# A minibinder against the BRCT domain of Clostridium botulinum DNA ligase

The starting design was a 72-residue minibinder that set three helices against the BRCT domain of Clostridium botulinum DNA ligase. All structures and binding effects described here were computed, not measured.

Target sequence: IDENPFMDKTIVVTGSLNNYSRGEIKDKLQSLGAKVSSSVSKNTDYVLVGEKPGSKYEKAIELGVKVINEEEFSNKIK

Starting design: MTEEEQHDKEFREIVRKNGATELTIMKLTRVLNAAMTDAMNDPVGSDDWIENTITIKVLTRVIGDAKVRAAQ

The two are predicted to dock like this:
């Protein structure tokens, strides 16, 4: 059983996270087996949204891509 | 395919599925405005700046085409 919901998932990060710098969250997601992308597409599995998100968040909404916040991310990796 | 071509395909698909309506144009314009704001704040040449510049170029074109269709 997969204990890690981010394995083999494509993730885009936008905005400022409270507990991670941009490099730290990229390293963390990669350690979980995720692919971190700089652009949102319909193939993006999650957009991880921090404070003051911009156009990537808006594009995710318009494409119907799933959005999670930092608290949800933390809960999913427990 | 190039990043620009991928964005163009995705935004045009939104118009195709939802129609060239005032609502669809408004939603895409919101994305365009956010990209312009982000590009003003990003370091020129950064990955985010490049991404937003592509988004601005593509959406200006896609929205323009959609407005022409909506006027017909």
């Amino acid at each position: 059983i997969d204990e890690n919901p981010f394995m083999d998932k494509t993730i885009v990060v936008t905005g400022s996270l409270n507990n991670y710098s941009r490099g730290e969250i990229k390293d963390k997601l990669q350690s979980l087996g995720a692919k971190v992308s700089s652009s949102v597409s319909k193939n993006t599995d999650y957009v991880l949204v921090g404070e003051k998100p911009g156009s990537k968040y808006e594009k995710a909404i318009e494409l119907g891509v799933k959005v999670i916040n930092e608290e949800e991310f933390s809960n999913k990796i427990k | 395919m190039t990043e620009e071509e991928q964005h163009d395909k995705e935004f045009r698909e939104i118009v195709r599925k939802n129609g060239a309506t005032e609502l669809t144009i408004m939603k895409l314009t919101r994305v365009l405005n956010a990209a312009m704001t982000d590009a003003m704040n990003d370091p020129v040449g950064s990955d985010d700046w490049i991404e937003n510049t592509i988004t601005i170029k593509v959406l200006t074109r896609v929205i323009g085409d959609a407005k022409v269709r909506a006027a017909q």

Binder helix 1 ran from the target's Ser39–Lys42 loop to its helical residues Lys59, Glu62 and Leu63. Helix 2 lay along target Gly54, Ser55, Glu58 and Glu62, and helix 3 met target Ser39, Ser55 and Lys56. Every change was made in the binder, and each mutant was compared with its parent, the best design up to that point.

## Contacts along the target helix

Phe11→Glu left a weaker predicted binder. Phe11, in helix 1, had rested against target Lys59. Glutamate could in principle pair with that lysine, but the mutant had no reliable modelled pose, which suggested that charge could not replace the ring's packing. The parent was kept.

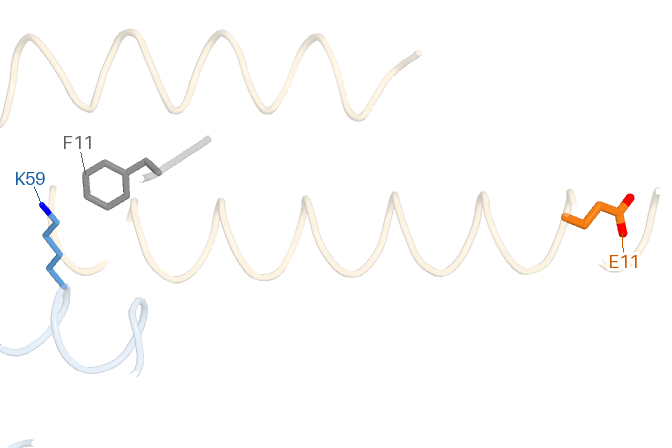
Phe11→Glu overlaid on the parent's pose beside target Lys59, with the old side chain gray, the new one orange and the target blue. These views use one predicted model apiece and draw its polar contacts as dashes; some don't hold up in repeat predictions, and the text doesn't count them.

The predicted effect of Val31→His + Asp38→Tyr on affinity was detrimental. In helix 2, Val31 had packed against target Glu58, while Asp38 hydrogen-bonded to both the backbone and side chain of target Ser55. Bulky rings may have crowded these sites, but the mutant could not be placed with confidence, and neither change was tested alone. Both were dropped.

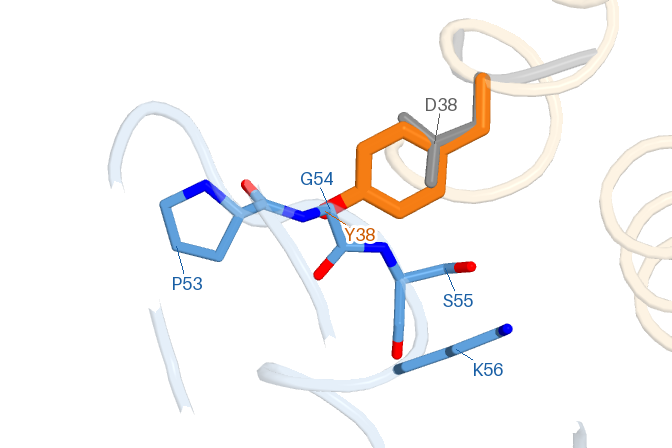
Asp38→Tyr overlaid on the parent's pose, with target Pro53, Gly54, Ser55 and Lys56.

Swapped into the parent, Asp48→Leu + Asn52→Met impaired predicted binding. These helix 3 residues had supplied a salt bridge to target Lys56 and a hydrogen bond to target Ser55, respectively. Hydrophobic replacements presumably could not serve those polar partners. No convincing pose emerged, and the parent stayed.

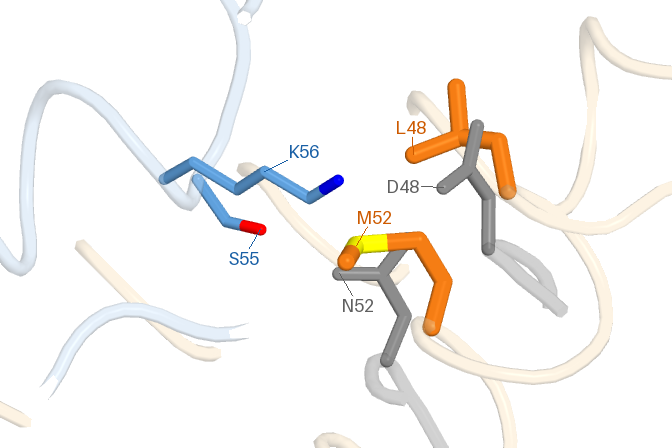
Asp48→Leu + Asn52→Met near target Ser55 and Lys56.

With His7→Tyr + Arg30→Gly, recognition of the target was predicted to deteriorate. His7 in helix 1 had hydrogen-bonded to target Lys59, and Arg30 in helix 2 had formed salt bridges with target Glu58 and Glu62. Glycine removed that charge and may have loosened the helix, though the tyrosine could also have mattered. The mutant, whose placement was uncertain, was set aside.

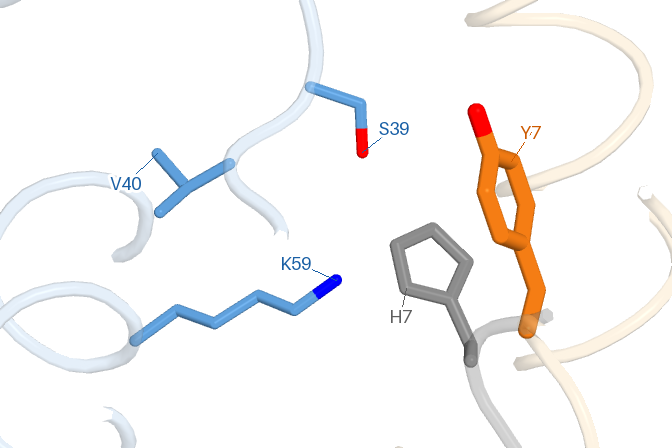
His7→Tyr near target Ser39, Val40 and Lys59.

Glu10→Phe + Arg30→Lys left the binder weaker in the predictions. Glu10 in helix 1 had linked the target's loop and helix, hydrogen-bonding to the Lys42 backbone, pairing with Lys59 and lying against Ser41 and Leu63. Phenylalanine could make neither polar contact, while lysine kept the charge of Arg30 without its branched head. No dependable pose resulted, and the pair was dropped.

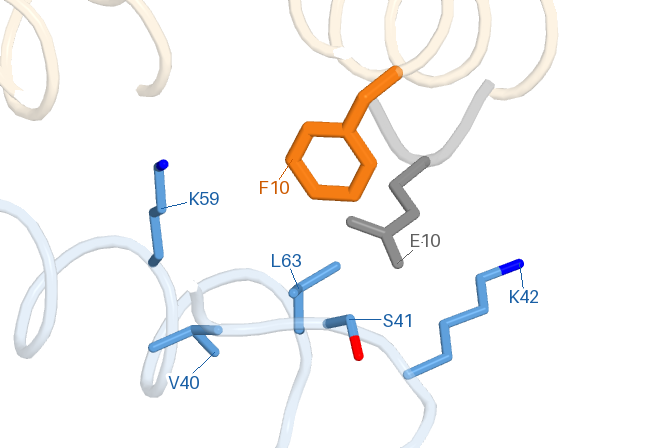
Glu10→Phe among target Ser41, Lys42, Lys59 and Leu63.

The computed effect of Phe11→Gln + Arg30→His on affinity was unfavorable. The ring beside target Lys59 was gone, and a mostly neutral histidine replaced the arginine facing target Glu58 and Glu62. Either loss might have explained the lack of a clear pose. The parent remained.

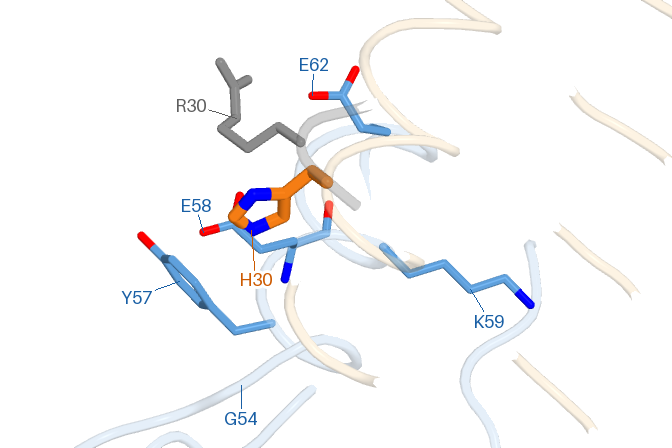
Arg30→His overlaid on the parent's pose, with target Glu58, Lys59 and Glu62.

Introduced into the parent, Phe11→Glu + Lys27→Gln reduced modelled binding. Lys27 in helix 2 had lain against target Glu62. Its contribution was unclear, since Phe11→Glu had already fared worse alone and this mutant also lacked a trustworthy pose. Neither change was kept.

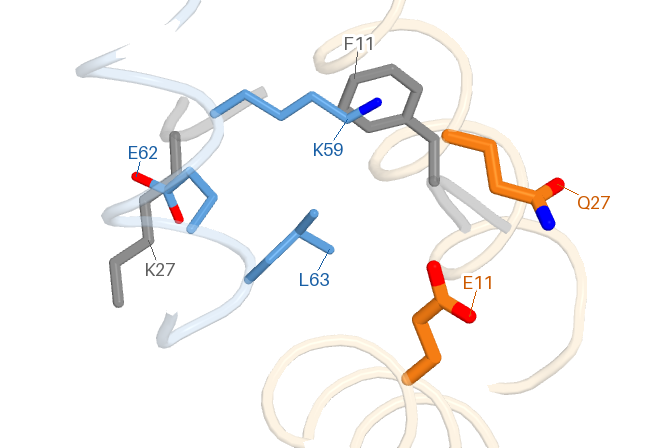
Phe11→Glu + Lys27→Gln overlaid on the parent's pose, with target Lys59, Glu62 and Leu63.

## Between the target loop and helix

With Glu3→Leu + Ile14→Val, recognition was predicted to improve. In helix 1, position 3 gave up its hydrogen bond to target Ser39, and the smaller Val14 only grazed target Glu62 and Leu63, where isoleucine had packed. Elsewhere, binder Val31 gained packing against target Glu62 and binder Glu51 a hydrogen bond to target Ser39, although binder Lys17 came near the like-charged target Lys42. The benefit may have come from a small resettling of the interface. This mutant became the parent.

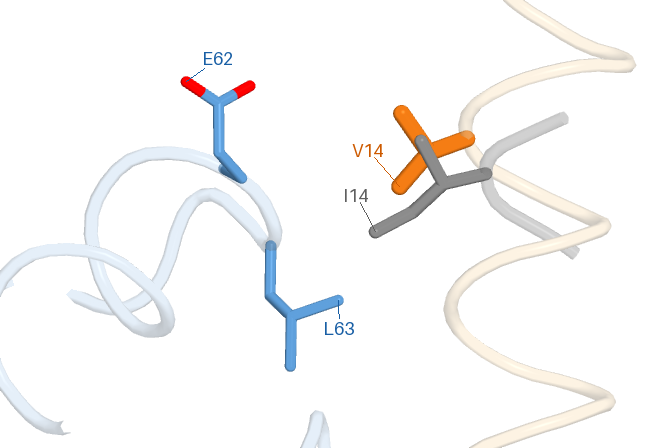
Ile14→Val beside target Glu62 and Leu63.

Glu10→Asp + Glu13→Asp left a far stronger predicted binder. Asp10 kept the hydrogen bond to the target's Lys42 backbone and the packing against Lys42 and Leu63, but no longer lay against Ser41. One helical turn along, Asp13 formed a salt bridge with target Lys42, which Glu13 had hardly touched. Binder Thr55 also gained a hydrogen bond and packing with target Lys59. The shorter acids probably fitted the loop more closely, though their separate shares were unknown. Both were carried forward.

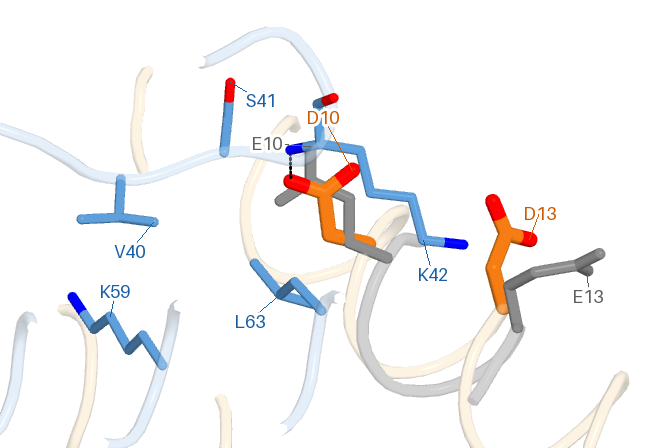
Glu10→Asp + Glu13→Asp with target Ser41, Lys42, Lys59 and Leu63.

The predicted effect of Glu51→Asp on affinity was beneficial. In this parent, Glu51 of helix 3 paired with target Lys59 and lay against target Ser39 without a hydrogen bond. Aspartate kept both contacts and added that bond, and binder His7 also gained one to Ser39. The shorter side chain apparently placed the same charge better between the two partners. Asp51 joined the parent.

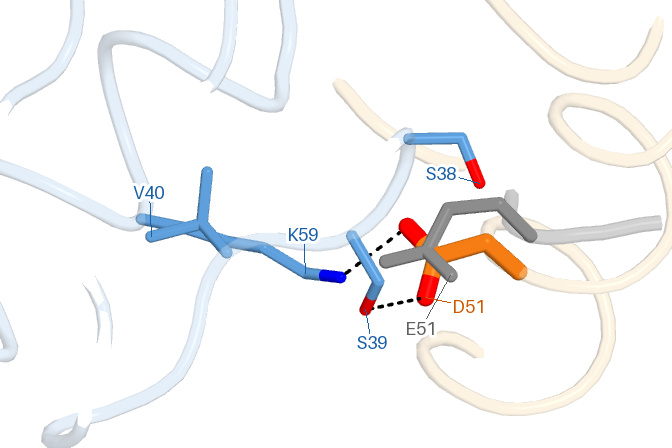
Glu51→Asp with target Ser38, Ser39, Val40 and Lys59.

Swapped into this new parent, Asp51→Lys severely impaired predicted binding. A positive charge replaced the acid that had held target Ser39 and Lys59, and it probably repelled the lysine. The binder had no well-defined pose, and Asp51 was retained.

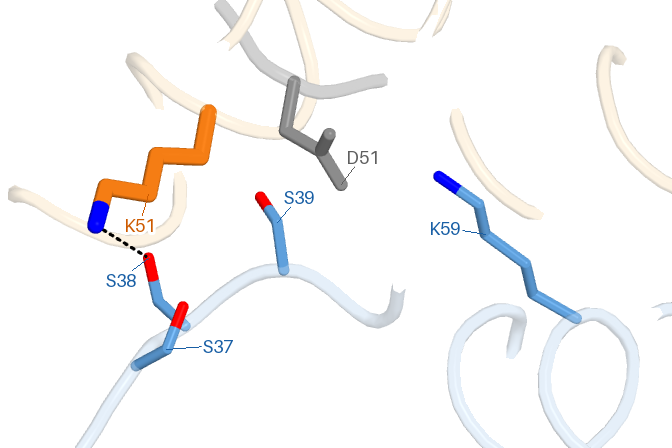
Asp51→Lys with target Ser37, Ser38, Ser39 and Lys59.

## The rim and the surroundings of target Lys59

With Gln6→Arg + Thr55→Ile, recognition was expected to continue about unaltered. Arg6 in helix 1 packed against target Ser41 as glutamine had. Ile55 in helix 3 lost threonine's hold on target Lys59 and only brushed target Ser55. Binder His7 and Asp10 made new contacts with Lys59, including a salt bridge from Asp10, which perhaps offset that loss and others at target Ser39, Lys42 and Leu63. The parent was kept.

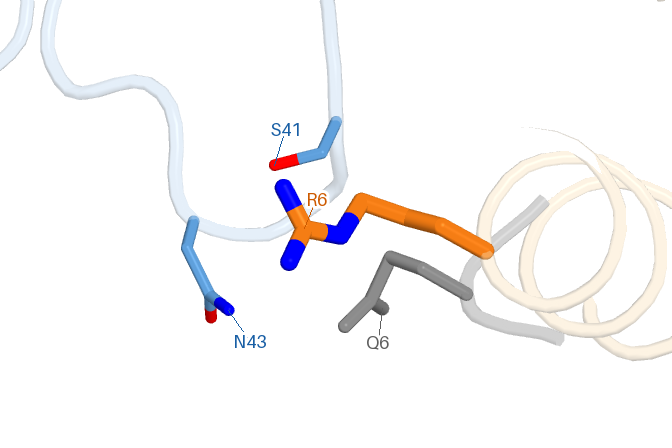
Gln6→Arg beside target Ser41 and Asn43.

Gln6→Thr left an about equally good binder in the predictions. The shorter threonine scarcely reached target Ser41, so glutamine's packing there seemed to contribute little. Gln6 stayed.

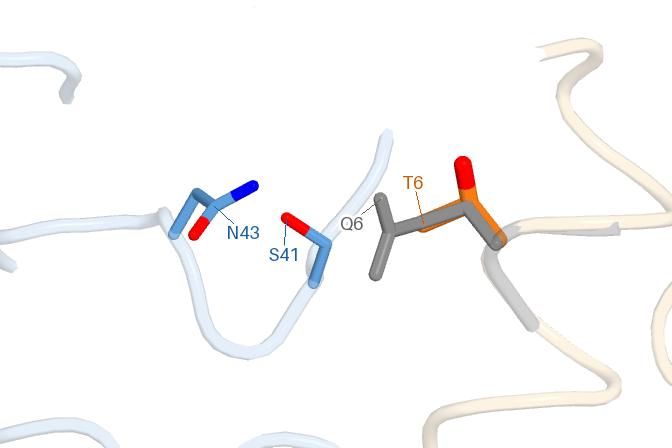
Gln6→Thr beside target Ser41 and Asn43.

Essentially no effect on affinity was expected from Ala35→Ile + Asp47→Pro. Ile35 in helix 2 turned a glancing contact with target Ser55 into packing, while position 47 in helix 3 still only skimmed target Ser38. Binder Gln6 gained a hydrogen bond to target Asn43, but the binder lost its His7 bond to Ser39, Asp13 salt bridge to Lys42 and Arg30 packing against Glu58. Gains and losses may have cancelled, and the pair was not adopted.

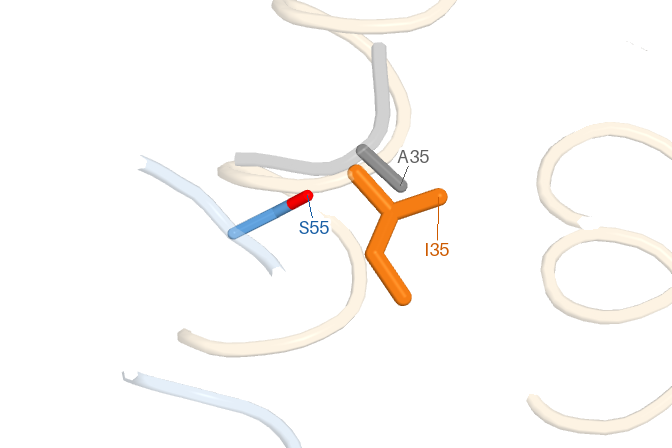
Ala35→Ile beside target Ser55.

Placed in the parent, Leu3→Asp + Lys27→Arg did not appreciably alter modelled binding. Asp3 made no lasting contact, where leucine had grazed target Ser39. Arg27 kept the packing against target Glu62 and added a salt bridge, while binder Arg30 stopped packing against target Glu58. The extra ion pair brought no evident net gain, and the parent stood.

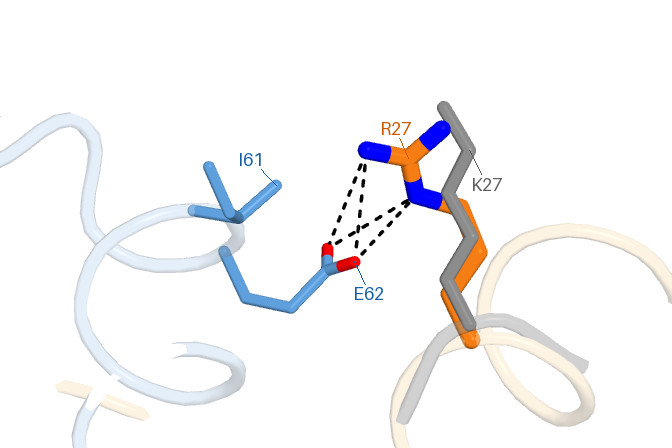
Lys27→Arg beside target Ile61 and Glu62.

With Asp51→Leu, recognition was predicted to deteriorate sharply. Leucine still lay against target Ser39, but lost the hydrogen bond to it and the salt bridge to target Lys59. Binder His7 also lost its bond to Ser39, and binder Asp10 left target Lys42 for Lys59. Because leucine resembles aspartate in shape, the result suggested that the carboxylate was what mattered. Asp51 was kept.

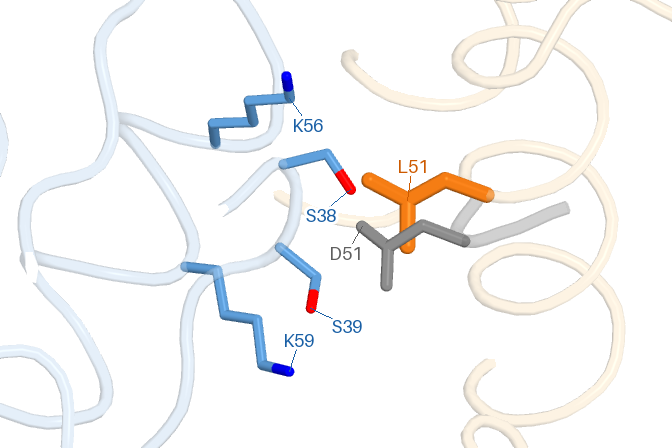
Asp51→Leu with target Ser38, Ser39, Lys56 and Lys59.

## The whole interface

The best design carried Glu3→Leu + Glu10→Asp + Glu13→Asp + Ile14→Val + Glu51→Asp. It had a confidently modelled interface and was predicted to bind far better than the start.

Final design: MTLEEQHDKDFRDVVRKNGATELTIMKLTRVLNAAMTDAMNDPVGSDDWIDNTITIKVLTRVIGDAKVRAAQ

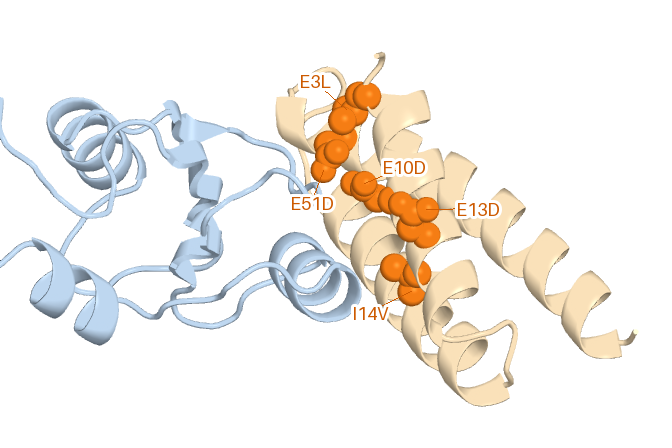
The final complex, with the target pale blue, the binder pale orange and side chains that differ from the start as orange spheres.

The predictions favored short acids facing the target's lysines: binder Asp10 and Asp13, tested together, at Lys42, and Asp51 between Ser39 and Lys59. Position 51 gave the clearest evidence, with aspartate ahead of glutamate and far ahead of lysine or leucine.

They also favored keeping the binder's aromatic Phe11, which finally rested against target Leu63. On the weaker evidence of paired changes, they supported binder Asp38 and Asn52 at target Ser55, Asp48 at target Lys56, His7 at target Ser39 and Lys59, and Arg30 and a compact Val31 by target Glu58.

Binder positions 3, 6, 27, 35, 47 and 55 tolerated the replacements tried in the best design, without gain. The changes to avoid were a positive or hydrophobic residue at 51, an acid at 11 and, more tentatively, bulky or nonpolar side chains in place of the polar anchors at 10, 38, 48 and 52.